# A nanobody for sigma-70, mutant by mutant

A tyrosine stands out in one helix of this target, flanked by leucines and closely followed by a pair of glutamates. The protein is RNA polymerase subunit sigma-70 from Bacteroidota, possibly just one domain of it, and the binder is a 122-residue nanobody.

Target sequence: MQQLQAAFTDMIQQHEKLVYKVCHLYAADAEDARDLFQEIVLQAWSGYARYRGDAAISTWLYRVALNTAITHKRKKGKHNALPLPDIGLLQMADEPNHADVEAYKLMHQMIAALPPLDKALVLLYLEERPHTEIGDILGISTSNVGTKLNRIKDRMRKQAQPFAQQ

Starting nanobody: EVQLQASGGGFVQPGGSLRLSCAASGSTLSSNAMGWFRQAPGKEREFVSAIIDFEGDISYYADSVKGRFTISRDNSKNTVYLQMNSLRAEDTATYYCAPLLAGLSPGGYDYWGQGTQVTVSS

A model of the two together, with the target as the first chain:
């Protein structure tokens, strides 16, 4: 148990950027992103003992993170602290500055209107994941991935002219 | 470790041209969505151009550079280019390239590197 917790903590720390990308893409604000991060860590821990290496760890973690994020509901009002193992001390680091805000604004403007599943498709495609892996992560067929990406691509092409910085 | 190397800057007269290059070393960082940004001394970093590969390139430009700058990529070299034509004094800045998804991660600006200086003066 304690060795499993340490391995899990190391794994989350090694893939922290993956989890942050999902949180920042799906959350409404910084508070929501911190809540989503904790929810993802909890879901990943609950499944970690059953992870058998059938897929690369990053593929498995994307599956956990995106499926959690797609169904995530923003909590309004007080949020009860969940009793987490020691691994639950993992938290989002504070973001350093505004340079990242410009890149973030562009990504939001390009994908802000997309449904949650389509956001995941775009993220995974831009991460250069093959369509078969995207389908495995999202629970849809490889051909369905291609069809959905083509529709999203056509939409984004129509929106590209002119794409002004906000 | 992934590193981005922006290059091709220099001194040029108004109306001149330069071509900037951005190469990524390492395959773990997505190059399907790349952006060019610039920062003049005393000003905030601003967006210049972006390119997204959706089985064919989709390009975006800030209004200040539209019609003068062209972004492109070469998949075989994992390199993104910015062709800058009709350069003006206000284009003087340090130019940076970065993956667009880097802004979603802590320390995302670590991918910016040192940039390449473009100076437009008579």
């Amino acid at each position: 148990m304690q060795q499993l917790q340490a391995a899990f903590t190391d794994m989350i720390q090694q893939h922290e950027k993956l989890v942050y990308k999902v949180c920042h893409l799906y959350a409404a604000d910084a508070e929501d992103a911190r809540d989503l991060f904790q929810e993802i860590v909890l879901q990943a821990w609950s499944g970690y003992a059953r992870y058998r290496g059938d897929a690369a760890i990053s593929t498995w973690l994307y599956r956990v993170a995106l499926n959690t994020a797609i169904t995530h509901k923003r909590k309004k009002g007080k949020h009860n602290a969940l009793p987490l193992p020691d691994i639950g001390l993992l938290q989002m680091a504070d973001e350093p500055n505004h340079a990242d805000v410009e890149a973030y604004k562009l990504m939001h403007q390009m994908i802000a209107a997309l449904p949650p599943l389509d956001k995941a498709l775009v993220l995974l495609y831009l991460e250069e994941r093959p369509h078969t892996e995207i389908g495995d992560i999202l629970g849809i067929s490889t051909s369905n991935v291609g069809t959905k990406l083509n529709r999203i691509k056509d939409r984004m092409r129509k929106q590209a002219q002119p794409f002004a910085q906000q | 470790e992934v590193q981005l190397q922006a290059s091709g800057g220099g001194f040029v007269q108004p109306g001149g041209s330069l071509r900037l290059s951005c190469a990524a070393s390492g395959s773990t960082l997505s190059s399907n969505a790349m952006g060019w940004f610039r920062q003049a001394p005393g000003k905030e970093r601003e967006f210049v151009s972006a390119i997204i590969d959706f089985e064919g390139d989709i390009s975006y430009y800030a209004d200040s550079v539209k019609g003068r700058f062209t972004i492109s990529r070469d998949n075989s070299k994992n390199t993104v280019y910015l062709q800058m034509n009709s350069l003006r004094a206000e284009d003087t800045a340090t130019y940076y390239c970065a993956p667009l998804l880097a802004g979603l991660s802590p320390g995302g600006y670590d991918y910016w590197g040192q940039g390449t200086q473009v100076t437009v003066s008579s």

All structures and changes in binding described here are predicted, not measured. Residues are numbered sequentially along each chain, with no antibody scheme. Each mutant is made from and compared with the incumbent, the best design so far.

## I to G at position 58, P to Q at position 106

The starting nanobody has no reliable pose, so I58 in CDR2 and P106 in CDR3 have no known partners. Does replacing them with glycine and glutamine improve, impair or maintain binding?

It likely impairs it. The mutant also lacks a reliable pose, leaving no contacts to explain the drop.

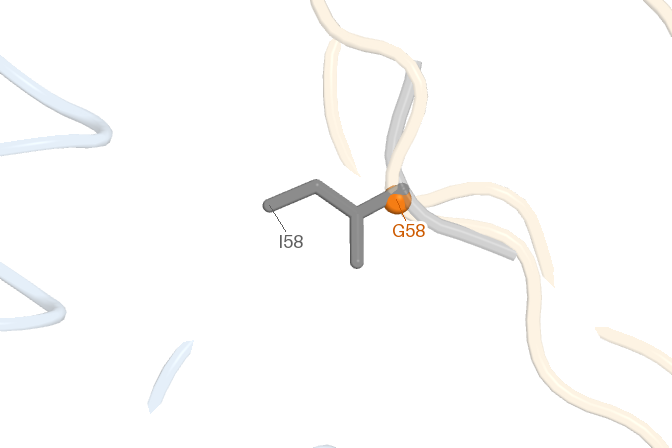
I to G at position 58, with no target residue near enough to draw; close-ups show old side chains gray, new ones orange and target residues blue. Here and below, any dashes link polar atoms that lie close in one sampled model; some don't hold up in repeat predictions, and the text doesn't count them.

## S to T at position 30, A to S at position 50

Neither S30 in CDR1 nor A50 in CDR2 has an established contact. Might threonine and serine here make a weaker binder?

Yes, a weaker one is predicted. The added methyl and hydroxyl groups leave the placement uncertain and the cause unknown.

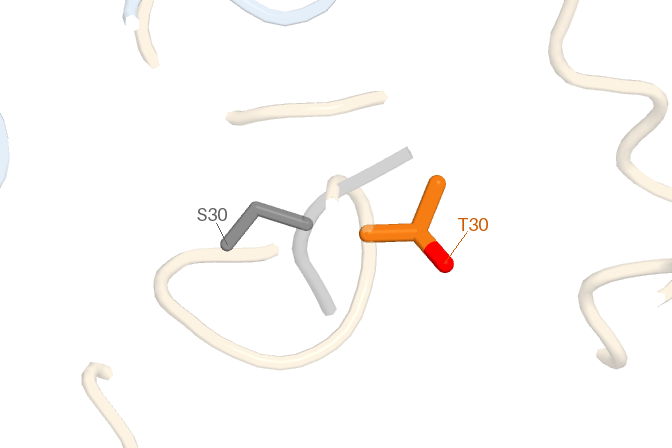
S to T at position 30, with no target residue close enough to show.

## A to V at position 33, P to R at position 106

With no partners known for A33 in CDR1 or P106, do a branched valine and a positive arginine help?

No, predicted binding is worse. Again, no dependable interface emerges to say why.

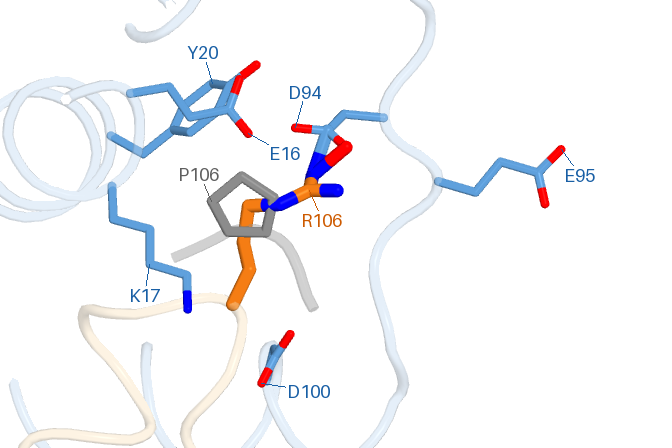
P to R at position 106, with target E16, K17, Y20, D94, E95 and D100.

## A to G at position 33, G to A at position 56

A33 and CDR2's G56 have no defined contacts. What is the likely effect of removing a methyl group from the first and adding one to the second?

Binding is likely impaired. Exchanging glycine and alanine can alter loop flexibility, but without a settled pose that is only a guess.

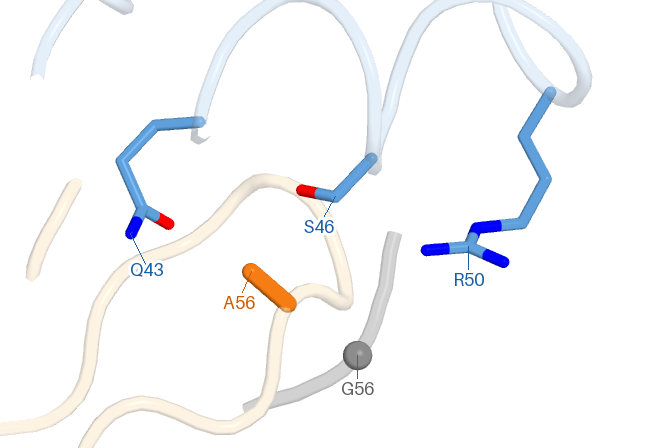
G to A at position 56, with target Q43, S46 and R50.

## N to R at position 32, F to W at position 54

N32 in CDR1 and F54 in CDR2 likewise have no assigned partners. Would arginine and tryptophan weaken the binder?

On the contrary, predicted binding is far stronger, and this mutant becomes the incumbent. A credible pose appears. R32 hydrogen-bonds to target Y125, including its backbone, and lies against target Y125, L126 and E128. W54 nestles among target V122, Y125, L149, I152, K153 and M156, while its backbone hydrogen-bonds to target R157.

A broad indole plausibly suits this largely nonpolar patch, and arginine its acidic edge. Since they arrive together, neither can take sole credit.

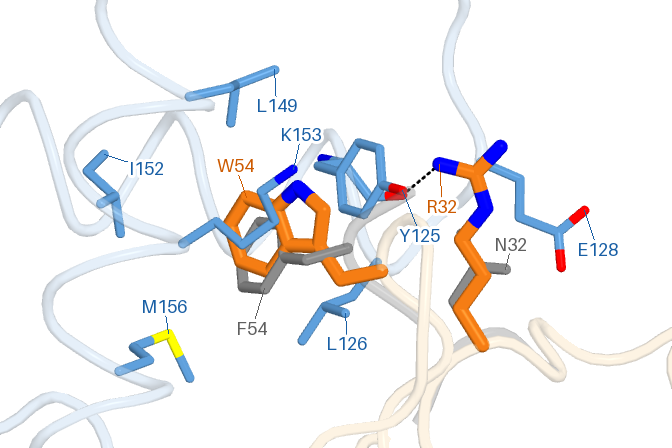
N to R at position 32 and F to W at position 54, with target Y125, L126, E128, L149, I152, K153 and M156.

## I to E at position 58, L to Y at position 100

Binder I58 rests on target M156 and R157, and binder L100 in CDR3 on target M107. Do glutamate and tyrosine bind better?

No, the prediction is far worse, and the pose becomes uncertain. A charge beside methionine may be costly even with arginine nearby, or the tyrosine may not fit.

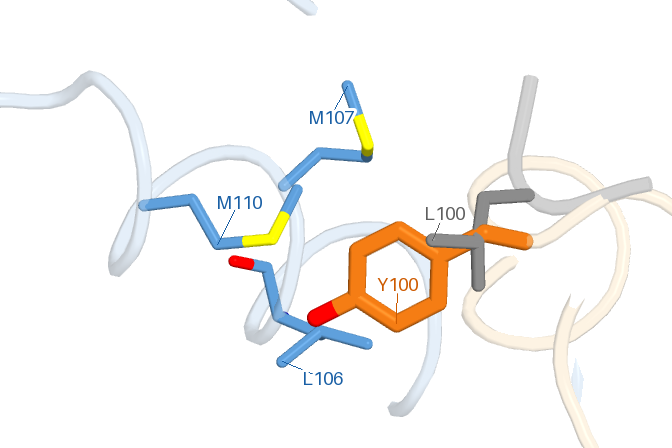
L to Y at position 100, overlaid on the incumbent's pose, with target L106, M107 and M110.

## L to F at position 104, P to S at position 106

In CDR3, L104 touches target K21 and Y104, and P106 leans on target Y20. Do phenylalanine and serine improve, impair or maintain binding?

They likely impair it greatly. Binder F104 keeps target Y104 but loses K21, and binder S106 merely grazes target Q14 and K17. Contacts from binder A33 to target L126 and binder L101 to target E127 also vanish. Losing proline's rigidity and its fit against tyrosine may unseat the loop, though phenylalanine could share the blame.

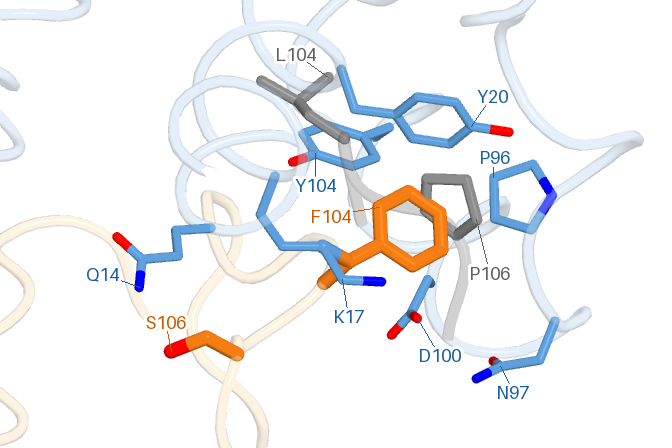
L to F at position 104 and P to S at position 106, with target Q14, K17, Y20, D100 and Y104.

## L to S at position 101, S to W at position 105

CDR3's L101 sits against target M107, L123, L126 and E127, and S105 against target K17. Might serine and tryptophan in their places give a weaker binder?

Yes, far weaker by prediction, with no trustworthy pose. Serine probably cannot cover leucine's greasy patch, and tryptophan may crowd its own surroundings.

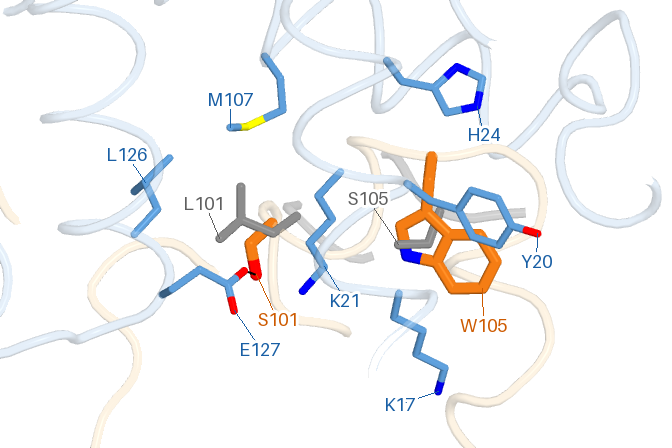
L to S at position 101 and S to W at position 105, with target K17, Y20, K21, H24, M107, L126 and E127.

## S to I at position 31

S31 in CDR1 only brushes target E128. Does isoleucine bind better?

Yes, predicted binding goes up, giving a new incumbent. I31 is just as marginal a contact, but binder S30 gains a hydrogen bond to target E128. Binder W54 gains target L126 while leaving L149 and I152, and binder I58 leaves target M156. The benefit seems indirect, perhaps a reseating of the loops.

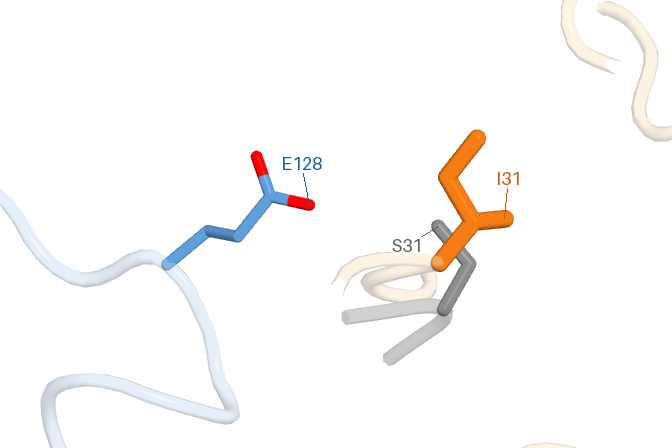
S to I at position 31, with target E128.

## A to V at position 50, L to F at position 101

Binder A50 scarcely reaches target L106, while L101 now rests on target L123 and L126. How does binding fare with the larger valine and phenylalanine?

It is likely much impaired. V50 reaches target M110 and F101 adds target H108 and I111, but the pose moves. Although binder W54 and I58 recover their earlier partners, S30 loses its hydrogen bond to the target L126 backbone and its packing against E127 and E128. The extra bulk may lever CDR1 away.

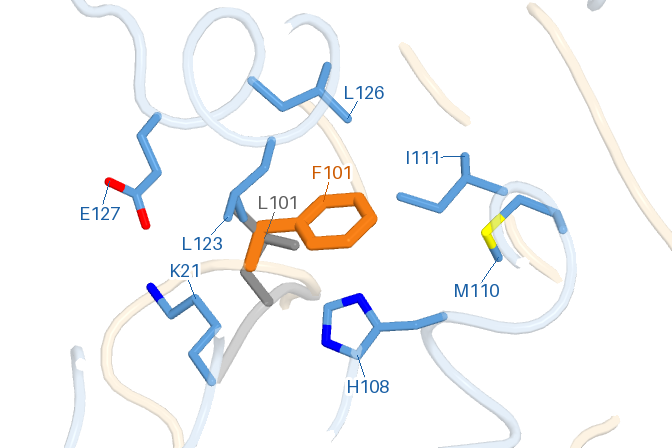
L to F at position 101, with target K21, H108, M110, I111, L123, L126 and E127.

## I to H at position 31

Binder I31 makes only glancing contact with target E128. Would histidine weaken the binder?

Yes, it is predicted to be far weaker, and no reliable pose remains. The contacts do not explain this. Both serine and isoleucine allow a pose, so the ring may disturb the shape of CDR1.

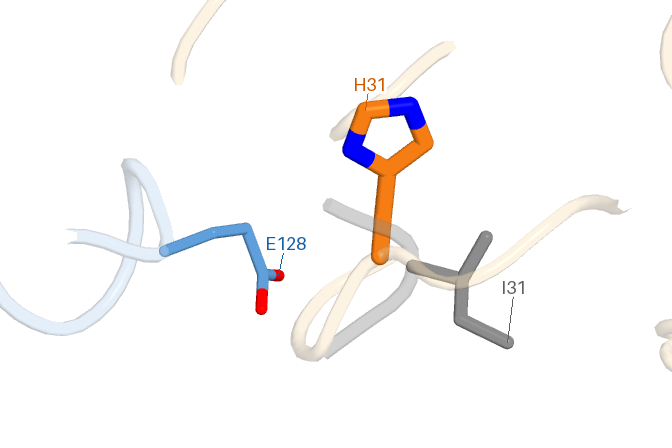
I to H at position 31, with target E128.

## E to G at position 55, Y to W at position 111

E55 in CDR2 hydrogen-bonds through its backbone to target R157, while Y111 in CDR3 has no lasting target contact. Do glycine and tryptophan help?

Yes, modelled binding improves, and both mutations are carried forward. G55 only skims target Y125, K153 and R157, and W111 makes no consistent contact. Glycine may ease the turn beside binder W54, or tryptophan may support CDR3 internally, but the contacts settle neither idea.

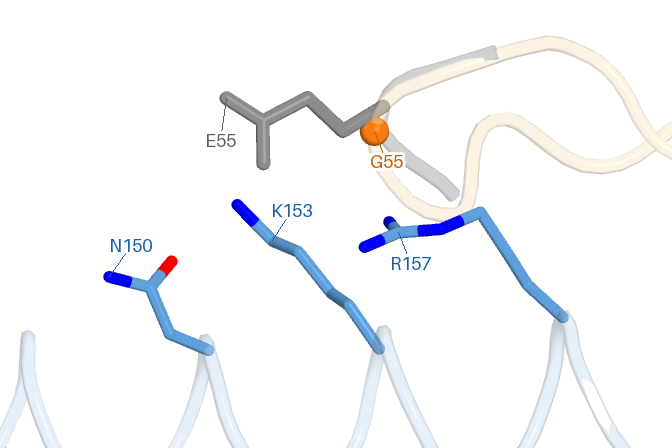
E to G at position 55, with target N150, K153 and R157.

## L to G at position 104, S to D at position 105

Binder L104 now lies against target K21 and H24, hydrogen-bonding to both through its backbone, and S105 touches target K17. Do glycine and aspartate improve, impair or maintain binding?

They likely maintain it, so the incumbent stays. In a shifted pose, the backbones of G104 and D105 hydrogen-bond to target H108 and H24, respectively. Binder F47 and A50 gain target Y104, and binder I52 gains target M107. These gains may offset the loss of binder R32's salt bridge to target E128 and of framework contacts from F37 and F47 to target A103 and L106.

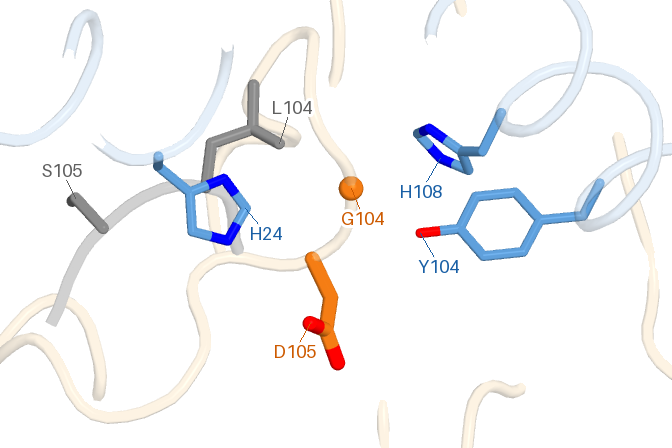
L to G at position 104 and S to D at position 105, with target H24, Y104 and H108.

## D to T at position 53, A to V at position 102

The backbone of D53 in CDR2 hydrogen-bonds to target Y125, and A102 in CDR3 has no regular partner. Might threonine and valine make a weaker binder?

Yes, a far weaker one is expected. T53 keeps the bond and V102 meets target K21, but the nanobody shifts. Binder V2 and Y109 gain target K17, and binder I52 trades target M110 for M107. Binder R32 loses its salt bridge, and F47 leaves target L106. Those losses also accompany the previous mutant, so they cannot alone explain the drop.

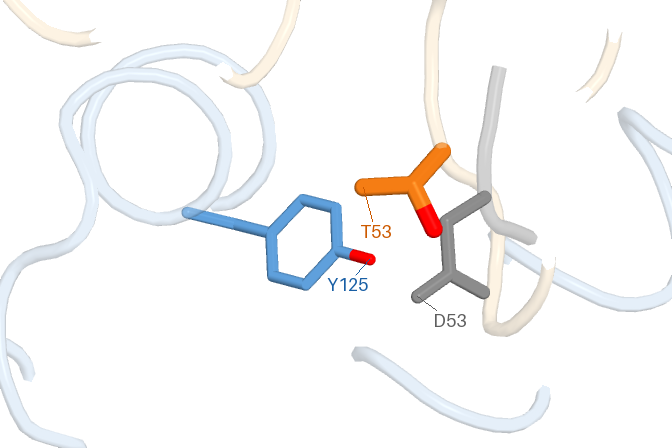
D to T at position 53, with target Y125.

## G to V at position 55, G to K at position 103

Binder G55 lightly touches target Y125, K153 and R157, and CDR3's G103 grazes target Y104. Do valine and lysine bind better?

No, predicted binding is far worse, with no dependable pose. Branched valine may strain a turn that accepts glutamate or glycine, or lysine may lack room.

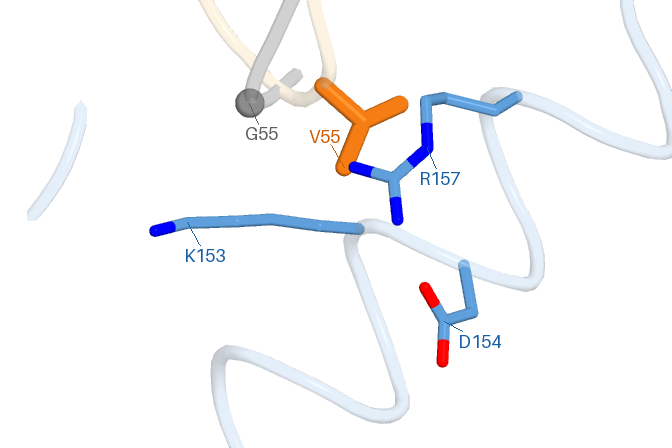
G to V at position 55, overlaid on the incumbent's pose, with target K153, D154 and R157.

## What does this target want from a binder?

The best design carries I31, R32, W54, G55 and W111, and is predicted to bind far better than the start.

Final nanobody: EVQLQASGGGFVQPGGSLRLSCAASGSTLSIRAMGWFRQAPGKEREFVSAIIDWGGDISYYADSVKGRFTISRDNSKNTVYLQMNSLRAEDTATYYCAPLLAGLSPGGYDWWGQGTQVTVSS

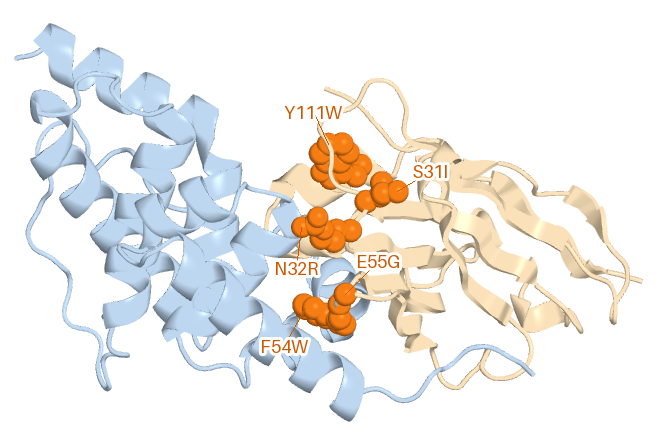
The final complex, with the target pale blue, the binder pale orange and side chains changed from the start as orange spheres.

The predictions favor a binder gathered around target Y125 and L126. Arginine at binder position 32 hydrogen-bonds to the Y125 backbone and forms a salt bridge with target E128, supported by binder S30's hydrogen bonds. A large aromatic, binder W54, covers target V122, Y125, L126, K153 and M156.

Nonpolar side chains extend the modelled interface. Binder L101 meets target M107, L123 and L126, I52 meets target M110, and framework F37, F47 and Y60 rest on target A103, L106 and M110, respectively. In CDR3, P106 lies against target Y20 and D110 pairs with target K17. Binder L104 holds target K21 and H24, though an alternative arrangement does about as well.

Isoleucine is favored at binder position 31, and histidine is best avoided. With the caution that they come from paired mutations, the predictions also discourage serine or phenylalanine at binder position 101, a charge at 58, replacing P106, and enlarging G55 and G103 together. Added contacts can come with worse predicted binding when the whole nanobody shifts to make them.